Target, a BolA protein from Rhodobacterales: MRLDAQIRDRLQAAFRPQRLEVINESAQHAGHAGDDGSGESHWRVRISDESFEGQSRIARHRAIHAAIGRDLMDRIHALAIEIG

Starting antibody Fv: VH: EVQLVESGPALVKPTQTLTLTCSFSGFSLSTSRVNISWIRQPPGKALEWLALILTSPVIDYITYSSSLKTRLTISKDTSKSQVVLTMTNMDPVDTATYYCARLYDFDPGDDDALDLWGRGTLVTVSS VL: QPVLTQPPSASGTPGQRVTISCSGSSSNIGSGSVSWYQQVPGTAPKLLIYGNNKRPSGVPDRFSGSKSATSASLAISGLQSEDEADYYCAADDPYILGTVVFGGGTKLTVL

Predicted complex (target, then binder):
């Protein structure tokens, strides 16, 4: 299963969000020092979910990292998260 | 009372890697979470944000300045209650006072800000 | 390279009110929260205002902040000699936590 599908599946399972976009931005970083050549190193997640209401920004970011999990986060070089 | 103290070399040669530590007093990383940013300030110039770490027992949340991300690594050392910043390939333009600061969550609400700063450490990159 | 524009200097006399402006864009001040920091020369910055207009504990109520559209303002009433310092506005990204842009700073002189 591709990394974008795995990230999507975990976020979908944890939150059942109203909006979820998982975007591979690795091509924008090809040939840079942070590029590992995998084509899966740089990602953007855009997500909105009712469970984020009443949580601080810090709490929402922590929850998303926890849902993605250490195994996938160890494979991601850079992850940008947009809430809302 | 929580206090932050930066430490590292005062002088670095061009191309070398800078390693800075942010030490905490008044709590321990083994029992507490911490949100730490690094900020630098060249002499006589504006503040520039570098990186953030939100520590946790499971996984840390880390972000970097987009312009410097290929040169920066932030991590924690739980046993020493420290956050560590490394910056590769130092250049004279990187001469600055480097600060660590706590990102405080003013919960309830959507507000957070850098409410506690270390005193800073001046790093000079020789020519 | 500050994204946020502040006047490089401001001045006032003791007891007066001084305002310091911070101009940005829809992508920073217009969509994010603004904070203000005081830096006395030779010392670390100190948080004065968070969440556009809120004061942390220990900051006197003579410091106030406001935000309108893509601009922010810090007001200091009852100006005191101790207020002579550099003042920085900062804006956070409402989406990417920890991404902060600072203004260029304003040196306030108390005459």
């Amino acid at each position: 299963m591709r990394l974008d599908a795995q990230i999507r599946d975990r976020l979908q399972a944890a939150f059942r969000p109203q909006r979820l976009e998982v975007i591979n931005e690795s091509a924008q970083h090809a040939g840079h020092a942070g590029d590992d050549g995998s084509g899966e190193s740089h990602w953007r997640v855009r997500i909105s979910d009712e469970s984020f209401e009443g949580q601080s920004r810090i709490a929402r970011h922590r929850a998303i990292h926890a849902a993605i999990g250490r195994d996938l986060m160890d494979r991601i070089h850079a992850l940008a998260i947009e809430i809302g | 009372e929580v206090q932050l103290v930066e430490s590292g070399p005062a002088l670095v040669k061009p191309t070398q890697t800078l390693t800075l530590t942010c030490s905490f007093s008044g709590f321990s990383l083994s029992t507490s979470r911490v949100n730490i940013s690094w900020i630098r300030q060249p002499p006589g110039k504006a503040l520039e944000w570098l990186a953030l770490i939100l520590t946790s027992p499971v996984i840390d949340y880390i972000t970097y300045s987009s312009s410097l991300k290929t040169r920066l690594t932030i991590s924690k050392d739980t046993s020493k209650s420290q956050v560590v910043l490394t910056m590769t390939n130092m250049d004279p333009v990187d001469t600055a006072t480097y600060y660590c600061a706590r990102l405080y969550d003013f919960d309830p609400g959507d507000d957070d800000a850098l409410d506690l700063w270390g005193r800073g450490t001046l790093v000079t990159v020789s020519s | 390279q500050p994204v946020l524009t502040q006047p490089p200097s401001a001045s006032g006399t003791p007891g007066q009110r001084v305002t310091i402006s911070c101009s940005g864009s829809s992508s920073n001040i217009g969509s994010g929260s603004v904070s203000w920091y005081q830096q006395v020369p030779g010392t670390a910055p100190k948080l004065l205002i968070y969440g556009n207009n809120k004061r942390p504990s220990g900051v006197p109520d003579r410091f106030s902040g406001s935000k309108s559209a893509t601009s922010a303002s810090l007001a200091i009433s009852g100006l005191q000699s101790e207020d002579e310092a550099d003042y920085y506005c900062a804006a956070d990204d409402p989406y990417i936590l920890g991404t902060v842009v600072f203004g260029g700073g304003t040196k306030l002189t108390v005459l």

The site centers on a helical, arginine-rich face of the target. CDR-H3 and CDR-L3 gather around R57 and I58, with VH D112 and VL D92 forming salt bridges to R57. CDR-H1 and CDR-H2 meet R62, and CDR-H2 continues across H61, H65, R70 and M73, while VL Y95 reaches E82 on a neighboring strand. Binder residues always carry VH or VL, and residues without a prefix belong to the target. Numbering runs sequentially along each chain, not by an antibody scheme.

Every structure and outcome here comes from computation, and none has been measured in an experiment. Each variant is built on the running best and compared with it.

VH I59→E is predicted to strengthen binding. The isoleucine in CDR-H2 lies against H65, R70 and M73, whereas the glutamate rests on A66. Elsewhere, framework residue VH K69 gains hydrogen bonds to the backbone of I76 and H77, and VH D110 settles against R57. An acid suits this basic face in general, but it forms no salt bridge here, so the benefit may come from a reseating that brings the framework into play. This variant becomes the running best.

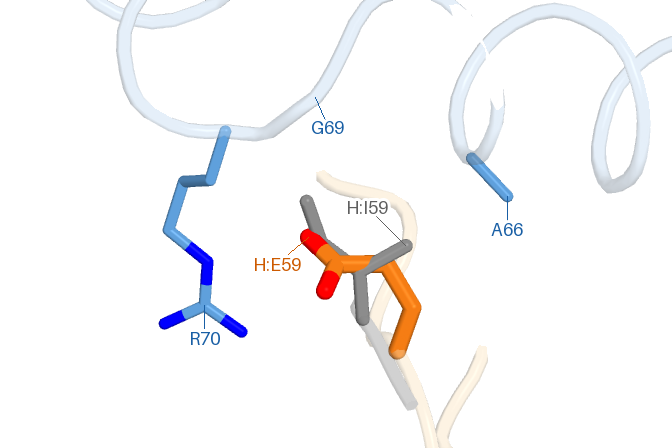
VH I59→E near target A66, G69 and R70, with the old binder laid onto the new pose, the old side chain gray, the new one orange and target residues blue. In every panel, a dashed line is a polar contact in that particular model; the text follows the consensus of the predictions, so the two can differ.

VL S31→A/T99→Y is expected to enhance affinity. Neither position, in CDR-L1 and CDR-L3 respectively, holds a steady contact with the target before or after, and the salt bridge from VL D92 to R57 disappears. The contacts do not explain the gain, though an effect on loop shape is possible. Both mutations are carried forward.

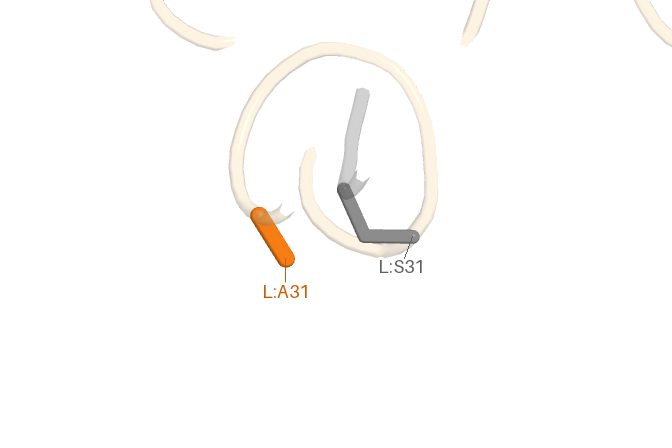
VL S31→A, with no target residue close enough to be drawn.

VH N35→Y/VL D93→W is expected to be a much weaker binder. The asparagine in CDR-H1 hydrogen-bonds to R62, while the tyrosine leans on I58 instead. The tryptophan in CDR-L3 retains the backbone hydrogen bond to R57. VH L54 and VH T55 both lose hold of R62, and VL I96 leaves A80. New salt bridges from VH E59 to R62 and VH D60 to R70 do not compensate. Two large rings probably crowd the center of the interface, although neither can be blamed alone, and both are dropped.

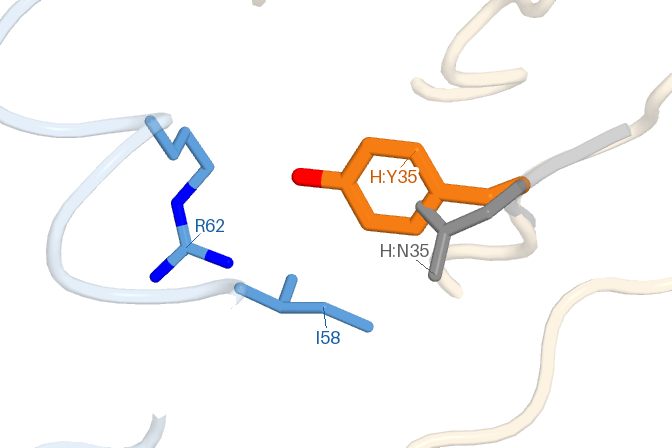
VH N35→Y beside target I58 and R62.

For VH Y61→M/D110→N/D112→E, the change is computed to be favorable. In CDR-H2, the tyrosine's contacts with H65 and A66 give way to methionine contacts with H61 and H65, a plausible fit for a flexible nonpolar chain against two rings. In CDR-H3, VH N110 gives up the aspartate's salt bridge to R60 and only grazes R57, while VH E112 preserves both the salt bridge to R57 and the contact with I58.

The surroundings shift too. VH E59 gains a backbone hydrogen bond to R62, and framework residues VH S66 and VH S67 reach H77 and A33. Hydrogen bonds from VH N35 to R62 and VH D105 to S56 are lost, as is the contact of VH L103 with I58. The three mutations enter the running best together, with no way to divide the credit.

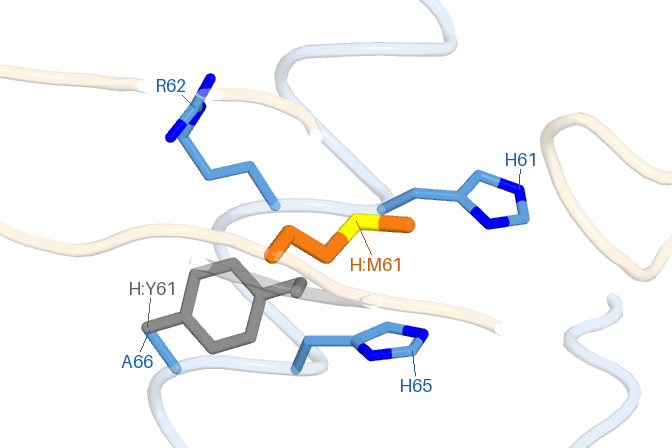
VH Y61→M among target H61, R62, H65 and A66.

VH V58→T leaves predicted binding about the same. By now this CDR-H2 position has no steady contact with the target, and replacing a methyl with a hydroxyl creates none. VH K69 slips off D74 at no evident cost. The mutation is not retained.

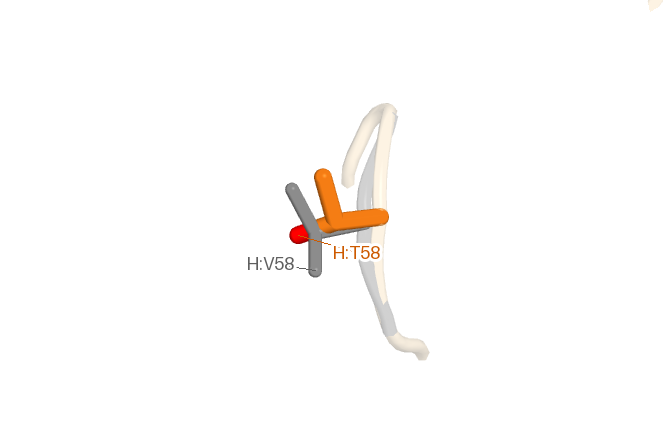
VH V58→T, with no target residue within drawing range.

VH R33→E is computed to be neutral. The arginine in CDR-H1 sits close to R62, positive against positive, so a reversal looks attractive on paper. The glutamate, however, finds no steady partner, which suggests that the original repulsion costs little. The running best keeps its arginine.

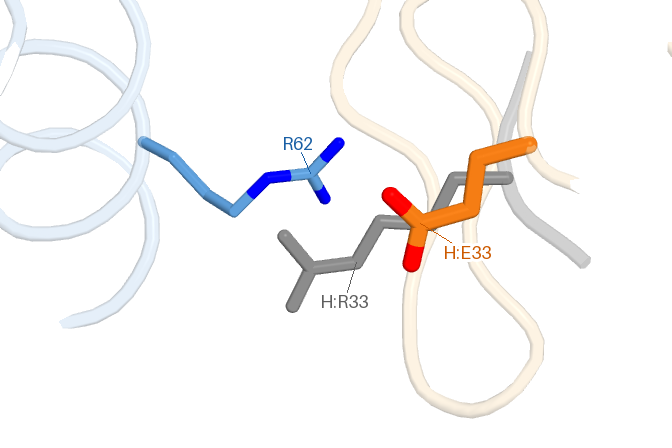
VH R33→E and target R62.

With VH V58→T/D105→E, expected affinity is essentially unchanged. The threonine again stays clear of the target. The longer acid in CDR-H3 keeps the aspartate's contact with I58 and adds a hydrogen bond to S56, which VH N110 now touches as well. Meanwhile VH S66 loses H77 and VH K69 loses D74, so the gains and losses may cancel. The running best stands.

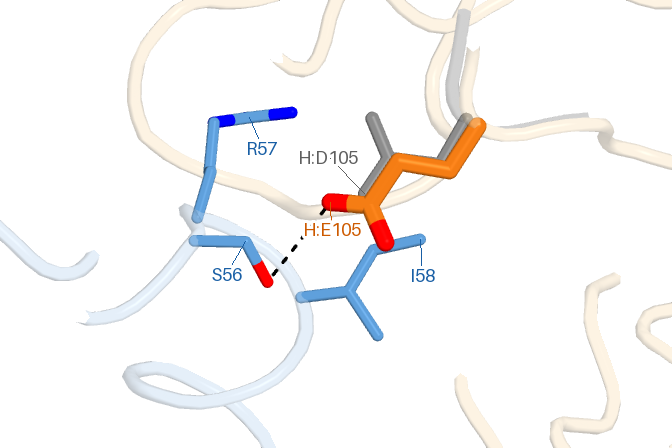
VH D105→E beside target S56, R57 and I58.

VH V58→T/D105→E/VL D92→Q is predicted to boost binding. VH T58 still makes no steady contact, and VH E105 again engages S56 and I58. In CDR-L3, an aspartate that no longer has a target partner becomes a glutamine that brushes R57. Since the two VH mutations were neutral as a pair, the glutamine makes the difference in this background. So faint a contact hardly explains it, but removing an unpaired charge from an acid-rich region may help, and the framework contacts with H77 and D74 survive this time. All three mutations are kept.

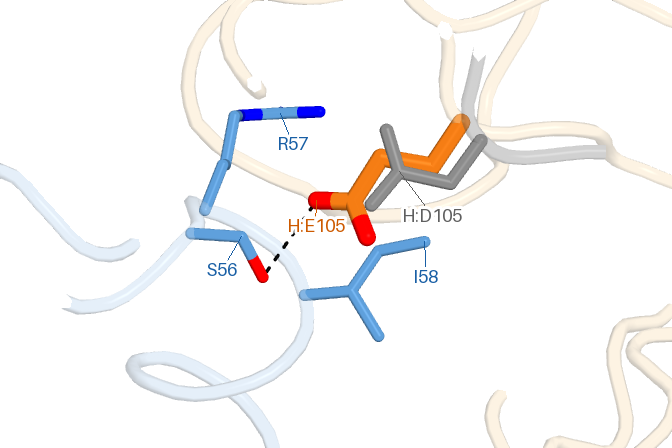
VH D105→E with target S56, R57 and I58.

VH T55→Q has no appreciable effect on predicted affinity. This CDR-H2 position trades a backbone hydrogen bond to R62 for a glancing contact with the same residue. That bond therefore seems dispensable by itself, but the glutamine offers no advantage and is set aside.

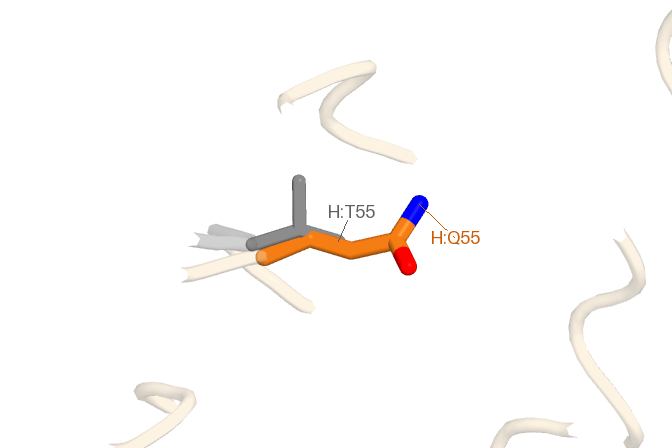
VH T55→Q, with no target residue near enough to appear.

VH N35→T/L54→N/T55→A is expected to bind about as well as the running best. VH position 35 skims I58 with either side chain. In CDR-H2, the leucine's packing against R62 becomes an asparagine hydrogen bond, and the alanine loses touch with the target, while VH R33 comes to rest against R62. Arginine offers both a nonpolar stem and a polar tip, which may be why these arrangements are interchangeable. None of the mutations is adopted.

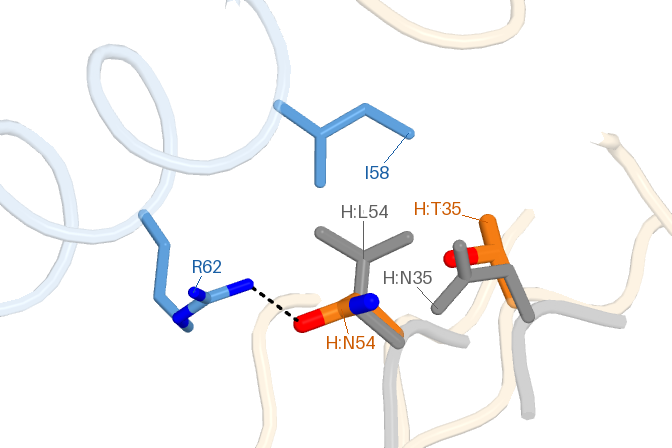
VH L54→N and VH N35→T around target I58 and R62.

VH N35→Q/L103→F/VL I96→V makes little difference to computed binding. The glutamine, like the asparagine, only skims I58. The phenylalanine in CDR-H3 presses on I58 more fully than the leucine does, and the valine in CDR-L3 keeps the isoleucine's contact with A80. VH E59 picks up A66 and VL L97 picks up R57, but VH E112 loses I58. Packing around I58 appears to be redistributed without improving, and the running best is unchanged.

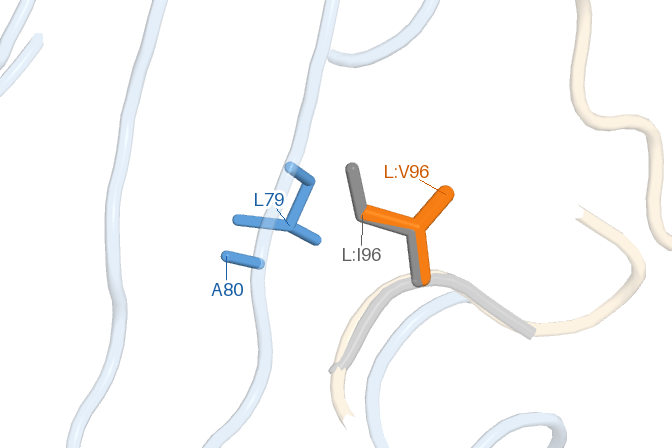
VL I96→V next to target L79 and A80.

VH L54→W/D60→E/M61→K is predicted to weaken binding sharply. The Fv adopts a different pose. The tryptophan lies on R57 and I58 where the leucine lay on R62, and the backbone hydrogen bond at VH position 60 moves from R70 to R62. The lysine abandons the methionine's contacts with H61 and H65 and merely grazes I58. Added bulk beside R62 and a positive charge against a basic helix are both plausible causes, but this variant cannot separate them. It is discarded.

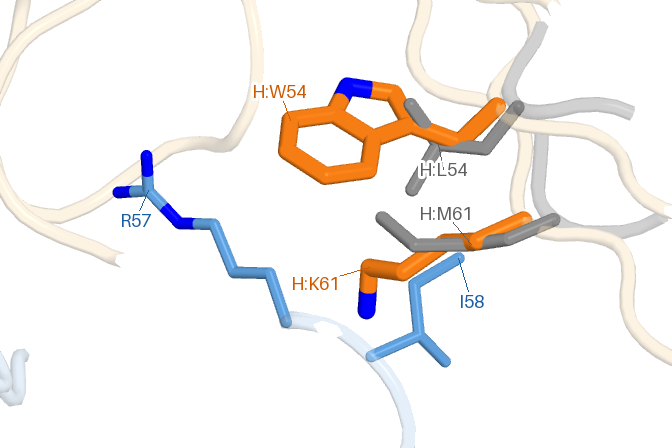
VH L54→W and VH M61→K with target R57 and I58, the old binder laid onto the new pose.

For VH R33→Q/L103→I, predicted binding holds level. The glutamine removes the like charge near R62, and the isoleucine gives up the leucine's marginal touch on I58. Neither makes a steady contact. Together with the earlier substitutions at these positions, this suggests that neither contributes much, and the mutations are not taken up.

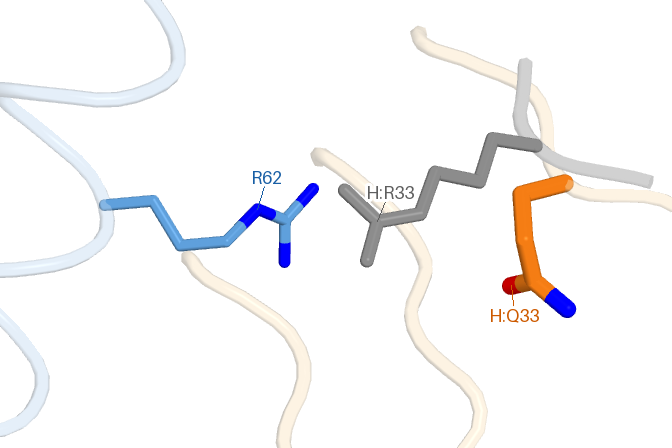
VH R33→Q and target R62.

VL Y95→F/I96→L/L97→I is expected to reduce affinity. The phenylalanine keeps the tyrosine's packing on A80, I81 and E82, along with its backbone-to-backbone hydrogen bond to I81. VL L96 adds L79 to the existing contact with A80, and VL I97 adds R57 to those with I58 and H61. The one loss is between VH M61 and H61. These contacts do not readily account for the decline, though the missing hydroxyl or altered branching might spoil a close fit. The original CDR-L3 residues stay.

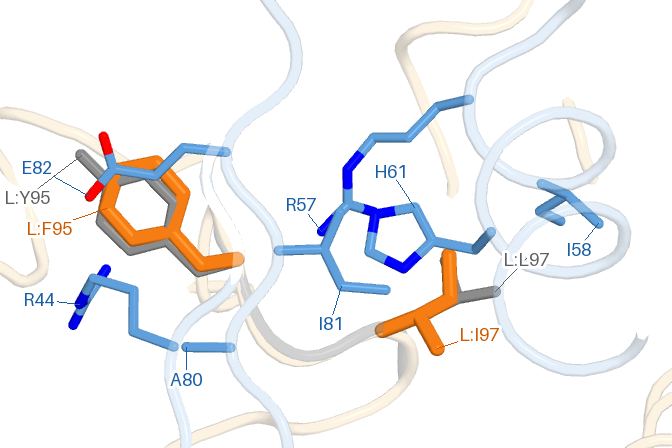
VL Y95→F and VL L97→I among target R44, R57, I58, H61, A80, I81 and E82.

VH L54→M/E105→Q/E112→K is computed to be strongly unfavorable. The complex can no longer be modelled with confidence, so no new contacts can be described. In the running best, these positions supply packing on R62 and I58, the hydrogen bond to S56 and the salt bridge to R57. Removing two acids and putting a lysine opposite R57 is the likeliest cause, although the methionine cannot be cleared. The variant is rejected.

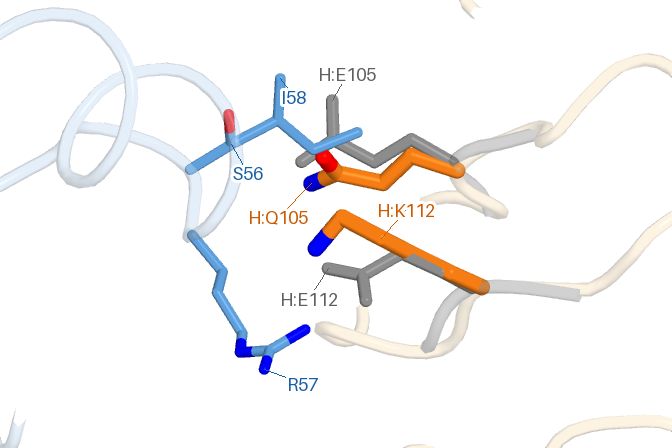
VH E105→Q and VH E112→K near target S56, R57 and I58, with the variant laid onto the earlier design's pose.

The best design overall carries VH V58→T/I59→E/Y61→M/D105→E/D110→N/D112→E and VL S31→A/D92→Q/T99→Y. Its interface is modelled with confidence, and it is expected to be a much stronger binder than the starting Fv.

Final design: VH: EVQLVESGPALVKPTQTLTLTCSFSGFSLSTSRVNISWIRQPPGKALEWLALILTSPTEDMITYSSSLKTRLTISKDTSKSQVVLTMTNMDPVDTATYYCARLYEFDPGNDEALDLWGRGTLVTVSS VL: QPVLTQPPSASGTPGQRVTISCSGSSSNIGAGSVSWYQQVPGTAPKLLIYGNNKRPSGVPDRFSGSKSATSASLAISGLQSEDEADYYCAAQDPYILGYVVFGGGTKLTVL

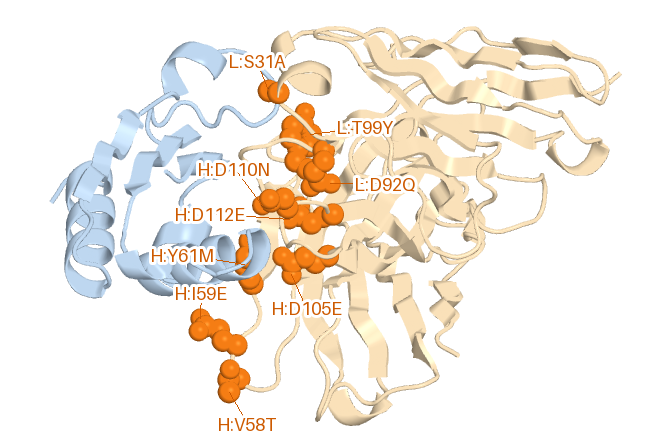
The whole final complex, with the target pale blue, the binder pale orange and the side chains that differ from the start as orange spheres.

The predictions favor a binder that meets S56, R57 and I58 with well-placed acids: one at VH 112 to pair with R57, and a glutamate at VH 105 to reach S56, both also lying against I58. Acid is not needed everywhere, since the favored design has neutral amides at VL 92 and VH 110, and reversing the charge at VH 33 gains nothing.

Along the helix, they favor glutamate over isoleucine at VH 59, a medium-sized leucine or asparagine at VH 54 against R62, and an uncharged side chain such as methionine at VH 61 over H61 and H65. Framework residues VH S66, VH S67 and VH K69 extend the interface to A33 and the stretch from M73 to H77. CDR-L3 fares well with VL Y95 paired to the I81 strand, a branched nonpolar residue at VL 96 on A80, and VL L97 against I58 and H61. VH positions 33, 55, 58 and 103 appear tolerant of the substitutions tried.

The predictions warn against large aromatics at VH 35, VH 54 or VL 93, lysine at VH 61 or VH 112, and changing VL 95 to 97 all at once. Each warning rests on a variant with several mutations, so the share of any single residue remains uncertain.